# Building a Minibinder Against a G39P-Type Helicase Inhibitor Domain, Substitution by Substitution

The target is the replicative helicase inhibitor G39P N-terminal domain-containing protein.

Target sequence: MTDYHQTAALALAKCAAYDPWFPKASQAIVDSWAEQIARYELQPPDVLAGVAKMYAENGSGFRPLPKDLTDAARAVRRDRTERESDAERRAREDRRDADLDRRAELAQLVDSLARSKAIDHE

Starting minibinder: MSKEESKEIALKVLEVLSNGASFDDLVEVIRNSPSKEMRRAYFTQFRLFYEGGIDEDDPEFARLRAAADA

Co-folded model of the target and the binder:
């Protein structure tokens, strides 16, 4: 089970590592970030990658709010799950194409047999 | 682990890491924890924080792991 308070604490600590001017977080801030992280059931690796993403995309004067973090972490998660889904979709399409090729080959064989036996085809 | 213990870990991790703690400081946090479960939880949080930035074979991680397993 994901501990969202611990995840929020890691996220805020990571922000402080990127920004030496980052304000000291209170327990109220930890609770607020934990609530938002929990809302989307975000897991620690995606959350920490989300922190890195926000600081890579924003410069001077940036001060993240919970939405900035959850938007970034959700984007990280979405990108990862989309790559997995595309691979699964591709695998299904490859199986379908192989089945169609086999059926086309069988149909050709049947038609060839029908022609050699002079079977009328309407 | 209780909700109170879980919140205690969260706040301590935030305090220690935000203040630029050395690995000696992190070892001490783990050693001062009263239960094996809490010590393992601290190790997990510190590992997550540094994941990708330090080699898994780094002696500092070995020190943290040893403190958690003690």
């Amino acid at each position: 089970m994901t501990d969202y308070h611990q995840t929020a604490a890691l996220a805020l600590a990571k922000c402080a590592a990127y920004d030496p001017w980052f304000p000291k977080a209170s327990q109220a801030i930890v609770d607020s970030w934990a609530e938002q992280i929990a809302r989307y059931e975000l897991q620690p690796p995606d959350v920490l990658a989300g922190v890195a993403k926000m600081y890579a995309e924003n410069g001077s004067g940036f001060r993240p709010l919970p939405k900035d973090l959850t938007d970034a972490a959700r984007a990280v998660r979405r990108d990862r799950t989309e790559r997995e889904s595309d691979a699964e979709r591709r695998a299904r399409e490859d199986r379908r194409d192989a089945d169609l090729d086999r059926r086309a080959e069988l149909a050709q064989l049947v038609d060839s047999l029908a022609r050699s036996k002079a079977i009328d085809h309407e | 682990m209780s909700k109170e213990e879980s919140k205690e870990i969260a706040l301590k991790v935030l305090e220690v890491l935000s203040n630029g703690a050395s690995f000696d400081d992190l070892v001490e946090v783990i050693r001062n924890s009263p239960s094996k479960e809490m010590r393992r939880a601290y190790f997990t949080q510190f590992r997550l924080f540094y994941e990708g930035g330090i080699d898994e074979d780094d002696p500092e991680f070995a020190r943290l792991r040893a403190a958690a397993d003690a």

Nothing here was measured in a laboratory: the structures and the binding outcomes alike are computational predictions.

## Trial 1: K7E and Q45V

This mutant changes K7 on the binder's helix 1 and Q45 on its helix 3. It is predicted to bind far worse, so the starting design stays the best so far. K7 rests against the target's H5, and E7 has no steady contact at all. Q45 touches the target's Q6 and L10 and hydrogen-bonds to Q6; V45 keeps the touch but cannot make the bond. The reversed charge at position 7 may be the larger problem, since the target's acidic D31 lies nearby, but the two substitutions are not separated.

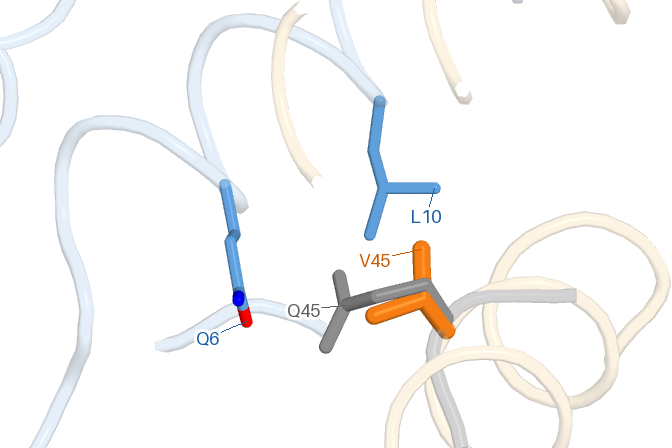
Close-up of Q45V, with the old side chain in gray, the new one in orange and the target's Q6 and L10 in blue. Each close-up shows one of several predicted models, with close polar atoms joined by dashes; some don't hold up in repeat predictions, and the text doesn't count them.

## Trial 2: N32E and Q45L

Here N32 on helix 2 becomes glutamate and Q45 becomes leucine. Predicted binding is improved, and both substitutions are carried forward. Position 32 has no steady contact with the target before or after, so the contacts say nothing about what N32E contributes. L45 gives up the hydrogen bond to the target's Q6 but still lies against Q6 and L10. A plausible reading is that a greasy side chain suits the greasy L10, though the credit cannot be assigned to Q45L alone.

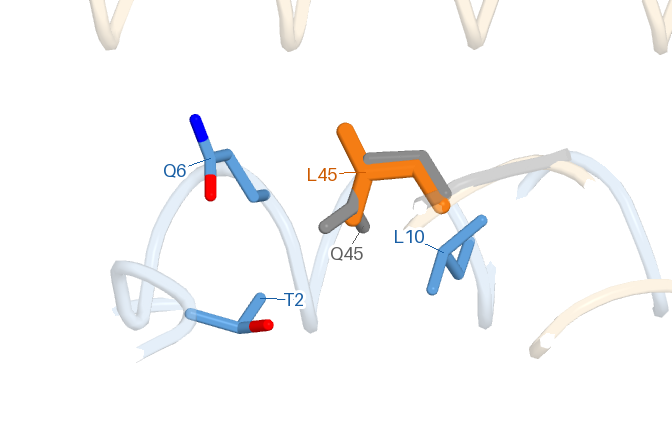
Close-up of Q45L beside the target's T2, Q6 and L10.

## Trial 3: K7F and L45F

Two phenylalanines enter together, one on helix 1 and one on helix 3. The mutant is predicted to bind far worse and is dropped. In the best design so far, K7 touches the target's H5 and forms a salt bridge with its D31, while L45 covers Q6 and L10. The model does not settle on a trustworthy placement for the mutant, so its new contacts cannot be read. Phenylalanine is bulkier than leucine and lacks lysine's charge, so poor fit is a reasonable guess, but no more than that.

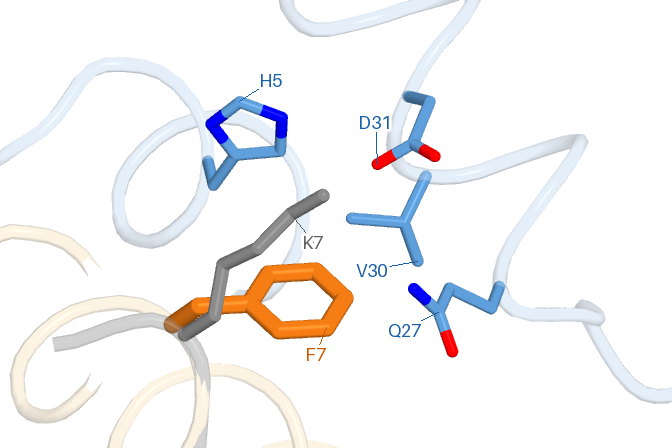
Close-up of K7F, laid onto the earlier design's pose, with the target's H5, Q27, V30 and D31.

## Trial 4: L14Y and L45I

L14 sits on helix 1 against the target's A9, L12 and A13; L45 is the leucine from trial 2. With tyrosine and isoleucine in their places, predicted binding is reduced, and neither is kept. Y14 gains many neighbors, including F22, A25, I29 and V30, plus a hydrogen bond to the backbone of P23, but it leaves A13. I45 keeps Q6 and loses L10. Elsewhere, the binder's S6 loses its hydrogen bond to the target's Q6. The larger tyrosine may shift the helix enough to cost contacts elsewhere, so more contacts at one position need not mean better binding.

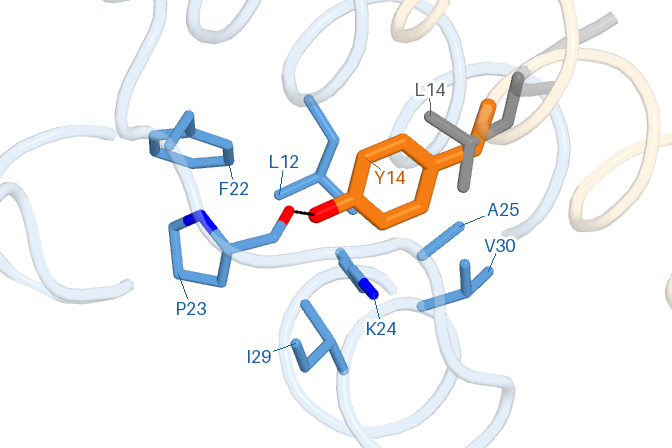
Close-up of L14Y with the target's L12, F22, P23, K24, A25, I29 and V30.

## Trial 5: I9T and L48G

I9 is on helix 1, where it only grazes the target's Q6, and L48 is on helix 3, lying over the target's L10 and P44. The mutant is predicted to bind far worse, and the best design so far is unchanged. T9 grazes Q6 just as I9 did. G48 has no side chain to cover L10 and P44, and retains only a faint contact with the target's own L48. Losing that cover is the likelier cause, and glycine can also loosen a helix, but I9T remains a possible contributor.

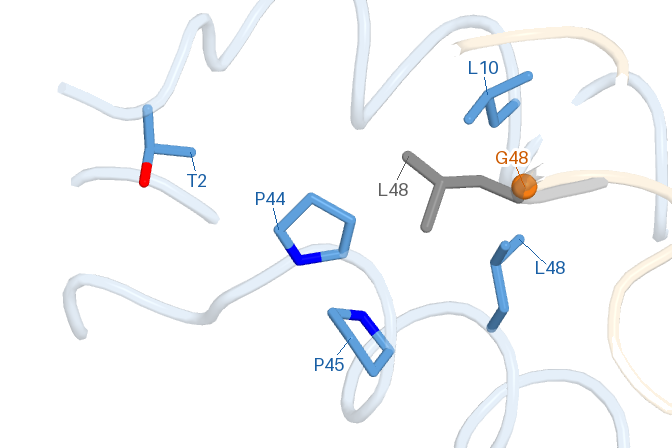
Close-up of L48G in the binder, with the target's T2, L10, P44, P45 and L48.

## Trial 6: L14A and S18G

Both substitutions shrink side chains on helix 1. Predicted binding is about unchanged, and the best design so far stands. A14 keeps the target's A9 but loses L12 and A13, while position 18 has only a marginal contact with A13 and A16, whether serine or glycine. The backbone hydrogen bond from the binder's F49 to the target's K14 also disappears. The contacts alone would suggest a cost; small gains by the neighboring L11 and V13 may offset it.

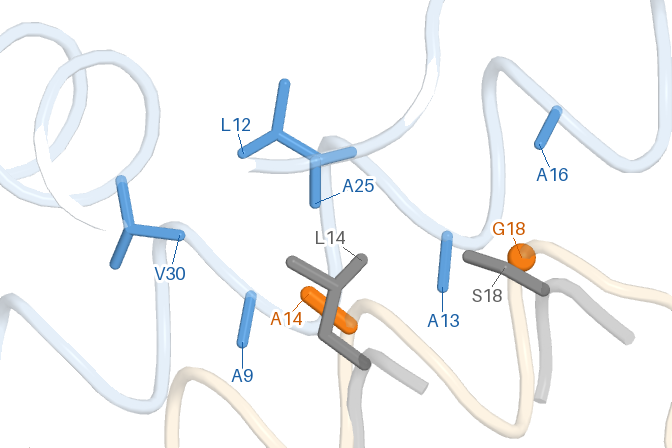
Close-up of L14A and S18G with the target's A9, L12, A13, A16, A25 and V30.

## Trial 7: K7Y and A10H

K7 becomes tyrosine and A10, also on helix 1, becomes histidine. This mutant is predicted to bind far worse and is not kept. Y7 leaves the target's H5 and D31 and lies against Q27 instead. H10 still touches H5 and Q6, as A10 did, and adds a hydrogen bond to Q27. That extra bond does not rescue the mutant. Bulkier side chains at both positions may crowd this face of the helix, though which one matters more is unresolved.

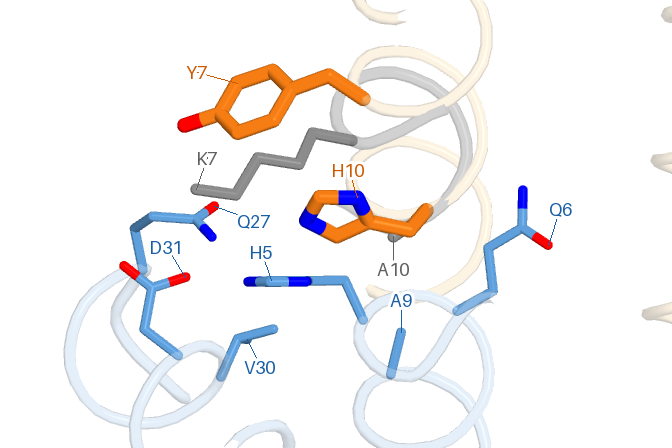
Close-up of K7Y and A10H with the target's H5, Q6, A9, Q27, V30 and D31.

## Trial 8: K7R and F49H

K7 is swapped for another positive residue, and F49 on helix 3 for histidine. The mutant is predicted to bind worse, so K7 and F49 remain. R7 reproduces lysine's contacts: the target's H5 and the salt bridge with D31. F49 covers the target's L10, A13 and K14, whereas H49 reaches only A13, and the backbone hydrogen bond to K14 is gone. Histidine is smaller and more polar than phenylalanine, so F49H is the likelier source of the drop.

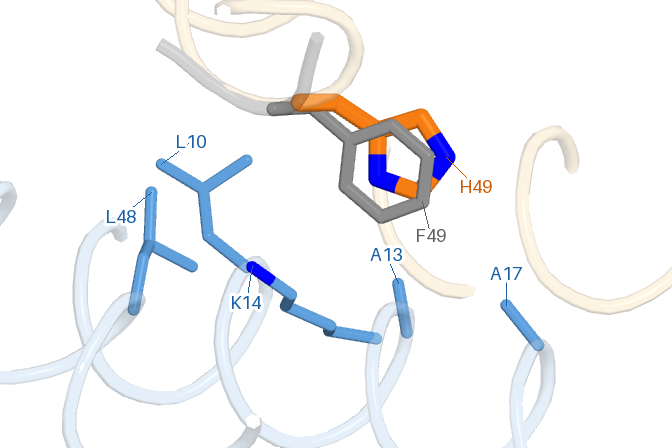
Close-up of F49H with the target's L10, A13, K14, A17 and L48.

## Trial 9: I9V and A10L

These neighboring helix 1 substitutions trim one side chain and enlarge the other. Predicted binding is reduced by a large margin, and both are discarded. V9 loses the slight touch on the target's Q6. L10 stays on Q6 but leaves H5, and the binder's K7 leaves H5 too. S6 loses its hydrogen bonds to the target's D3 and Q6. The bulk of leucine may push this end of the helix away, an inference that I9V prevents from being certain.

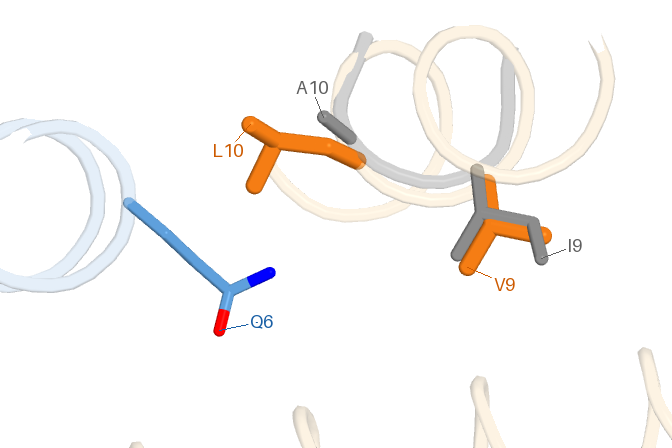
Close-up of I9V and A10L, with the old binder laid onto the new pose, beside the target's Q6.

## Trial 10: L11M and F43Y

L11 on helix 1 becomes methionine, and F43 on helix 3 becomes tyrosine. The mutant is predicted to bind better and becomes the best design so far, carrying both substitutions forward. L11 lies against the target's Q27; M11 keeps that contact and adds V30. Methionine's longer, flexible, greasy side chain could explain the added reach. Position 43 has no steady contact in either version, so any effect of F43Y is not visible at the interface.

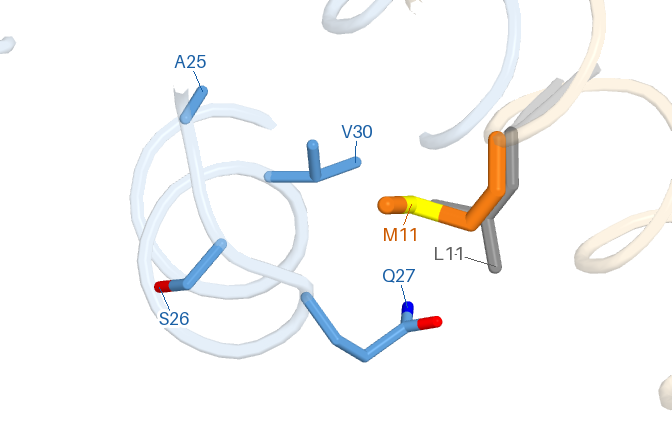
Close-up of L11M with the target's A25, S26, Q27 and V30.

## Trial 11: K7I and L48M

K7 becomes isoleucine and L48 becomes methionine. Predicted binding is about the same, so neither is adopted. I7 still rests on the target's H5 but cannot form the salt bridge with D31. M48 covers L10 and P44 just as L48 does. The salt bridge may therefore add little, unless M48 quietly compensates for its loss.

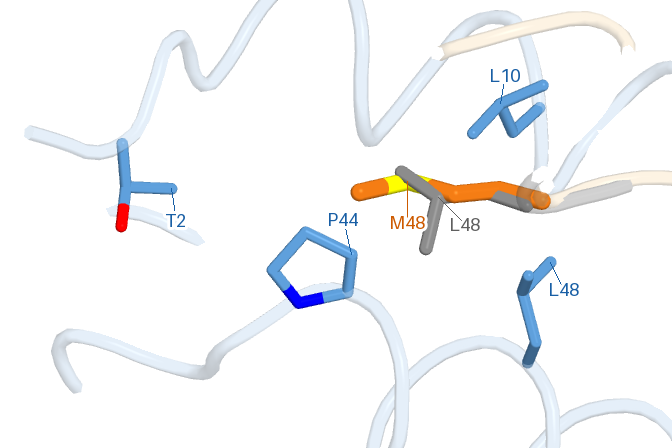
Close-up of L48M in the binder, with the target's T2, L10, P44 and L48.

## Trial 12: L48Q and E60D

L48 becomes glutamine, and E60 on helix 4, away from any steady target contact, becomes aspartate. The result is essentially no change in predicted binding, and the best design so far stays. Q48 keeps the target's L10 and P44. Glutamine is polar but similar in size to leucine, which may be enough here.

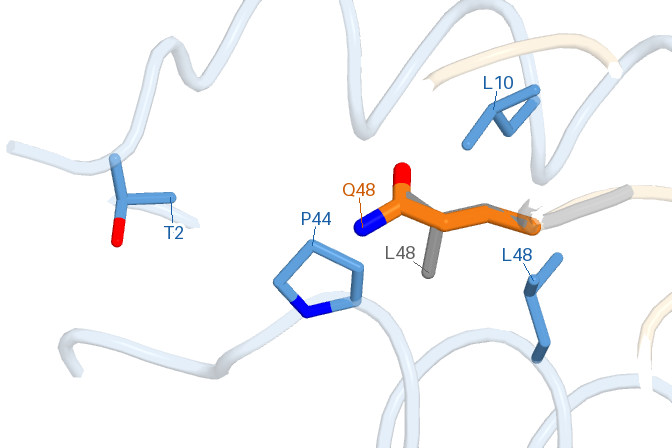
Close-up of L48Q, made alongside E60D, with the target's T2, L10, P44 and L48.

## Trial 13: S33A and L48Q

The same L48Q now comes with S33A, in a loop that has no steady target contact. Predicted binding is again about level, and nothing is carried forward. Q48 once more covers L10 and P44. The binder's S6 loses its hydrogen bond to the target's Q6, with no visible penalty, so that bond may not be decisive.

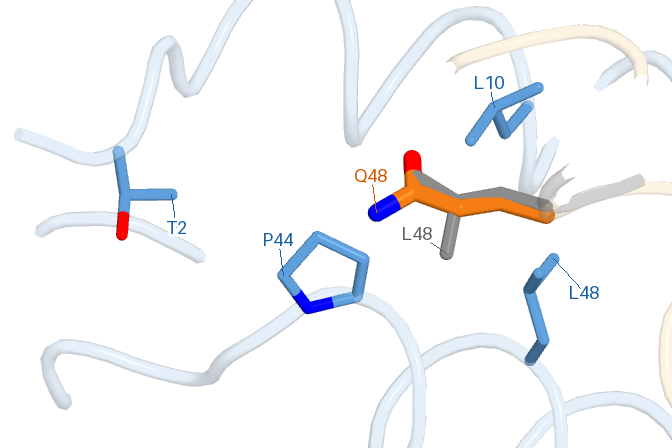
Close-up of L48Q, made alongside S33A, with the target's T2, L10, P44 and L48.

## Trial 14: M11L and I30V

M11 returns to leucine, while I30 on helix 2 becomes valine. The mutant is predicted to bind worse, and M11 and I30 stay. L11 keeps the target's Q27 but loses V30, and F49's backbone hydrogen bond to K14 is lost as well. Position 30 touches nothing steadily in either version. Leucine's shorter reach is a likely reason, though I30V could act through the binder's own fold.

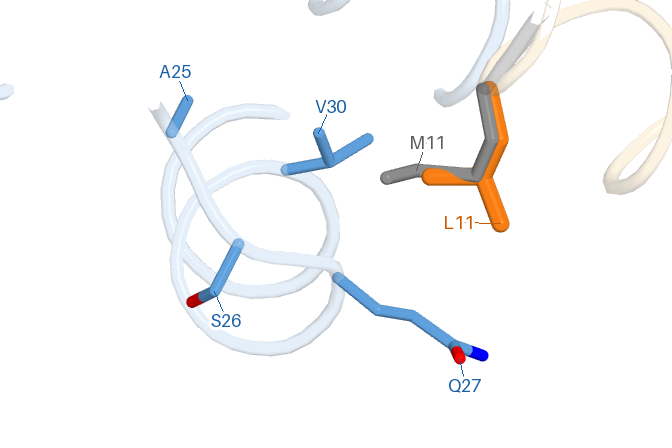
Close-up of M11L, made alongside I30V, with the target's A25, S26, Q27 and V30.

## Trial 15: S18G and A41S

S18 on helix 1 becomes glycine and A41 on helix 3 becomes serine. Predicted binding is about unchanged, and the best design so far remains. G18 makes the same marginal contact with the target's A13 and A16, and position 41 has no steady contact. L17 of the binder lets go of A13, apparently at little cost.

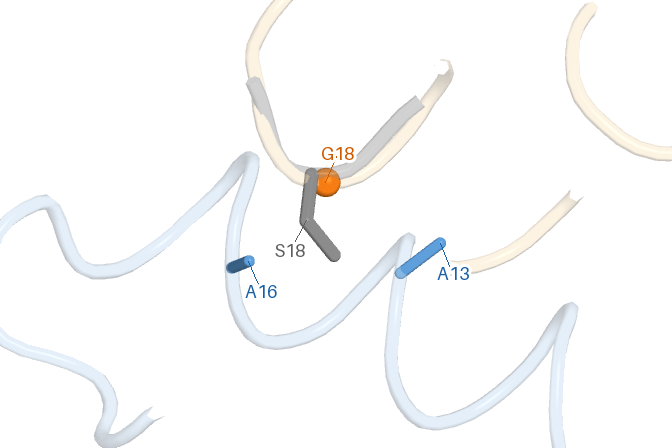
Close-up of S18G with the target's A13 and A16.

## Trial 16: M11L and L14Y

Two helix 1 substitutions seen earlier are now combined. The mutant is predicted to bind worse, and neither is kept. L11 touches A25, S26 and Q27 but not V30. Y14 reaches A25 and V30 and hydrogen-bonds to the backbone of P23, yet leaves A13. Meanwhile S6, L48 and F49 each lose a contact. As in trial 4, tyrosine's new neighbors may come at the expense of the rest of the interface.

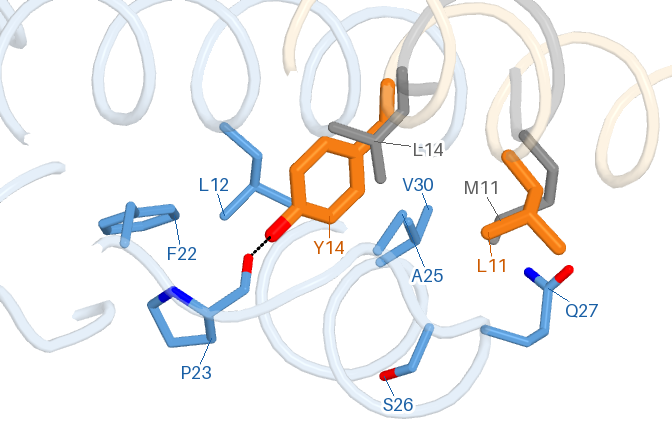
Close-up of M11L and L14Y with the target's L12, F22, P23, A25, S26, Q27 and V30.

## Trial 17: M11L and S18G

M11L returns, this time with S18G. Predicted binding is reduced, so M11 and S18 both stay. L11 again holds Q27 and misses V30. S18G was also present in two mutants that held level, which makes M11L the likelier cause, although no mutant tests it alone.

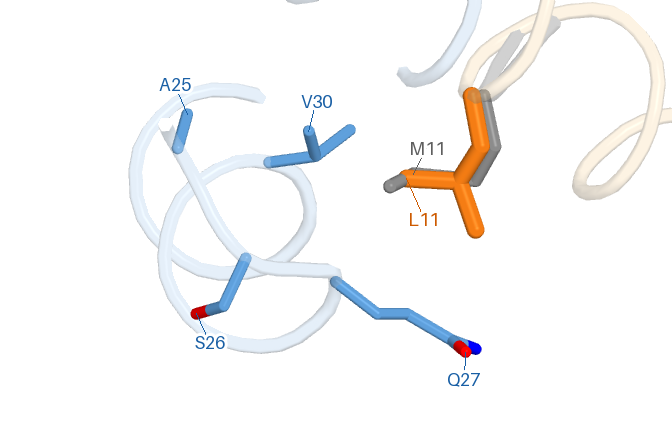
Close-up of M11L, made alongside S18G, with the target's A25, S26, Q27 and V30.

## The best design overall

The best design is the mutant from trial 10. It carries N32E, Q45L, L11M and F43Y, and is predicted to bind better than the starting design.

Final minibinder: MSKEESKEIAMKVLEVLSNGASFDDLVEVIRESPSKEMRRAYYTLFRLFYEGGIDEDDPEFARLRAAADA

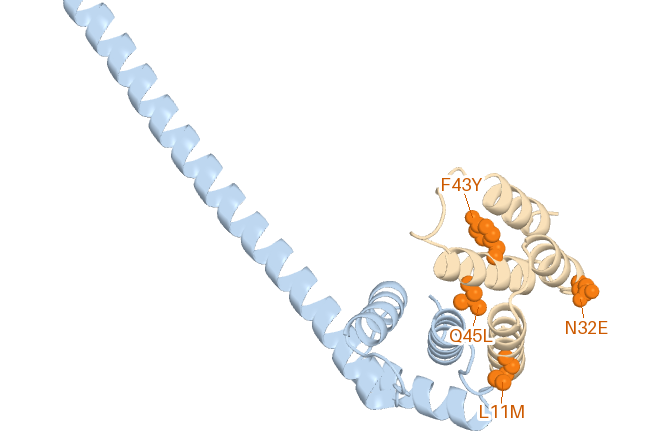
The whole final complex, with the target in pale blue, the binder in pale orange and the side chains that differ from the start as orange spheres.

## What this target wants from a binder

The predictions favor two binder helices, 1 and 3, laid over a largely greasy patch of the target centered on L10 and A13, with H5 and Q6 at one side and Q27 and V30 at another.

On helix 1, position 7 should keep touching the target's H5. Lysine does so, and isoleucine and arginine can too; glutamate and tyrosine lose it, in mutants predicted to be far worse. The salt bridge to D31 looks optional. Position 10 seems best kept small: histidine and leucine both appear in far worse mutants, though always with a partner. Position 11 favors methionine, which reaches both Q27 and V30; all three mutants that return it to leucine are predicted to be worse, each with another change. Position 14 accepts leucine and probably alanine, while tyrosine has fared poorly both times.

On helix 3, leucine is the best choice seen at position 45, over L10 and Q6. Valine, isoleucine and phenylalanine all occur in weaker predicted mutants, but never alone. Position 48 needs a side chain long enough to cover L10 and P44: leucine, methionine and glutamine all seem to serve, and glycine is best avoided. Position 49 favors a large aromatic such as phenylalanine over histidine.

The broader lesson is to judge a substitution by what the whole interface keeps, not just by the contacts it adds. Tyrosine at 14 and histidine at 10 each gain a hydrogen bond, yet no mutant carrying either is predicted to bind better.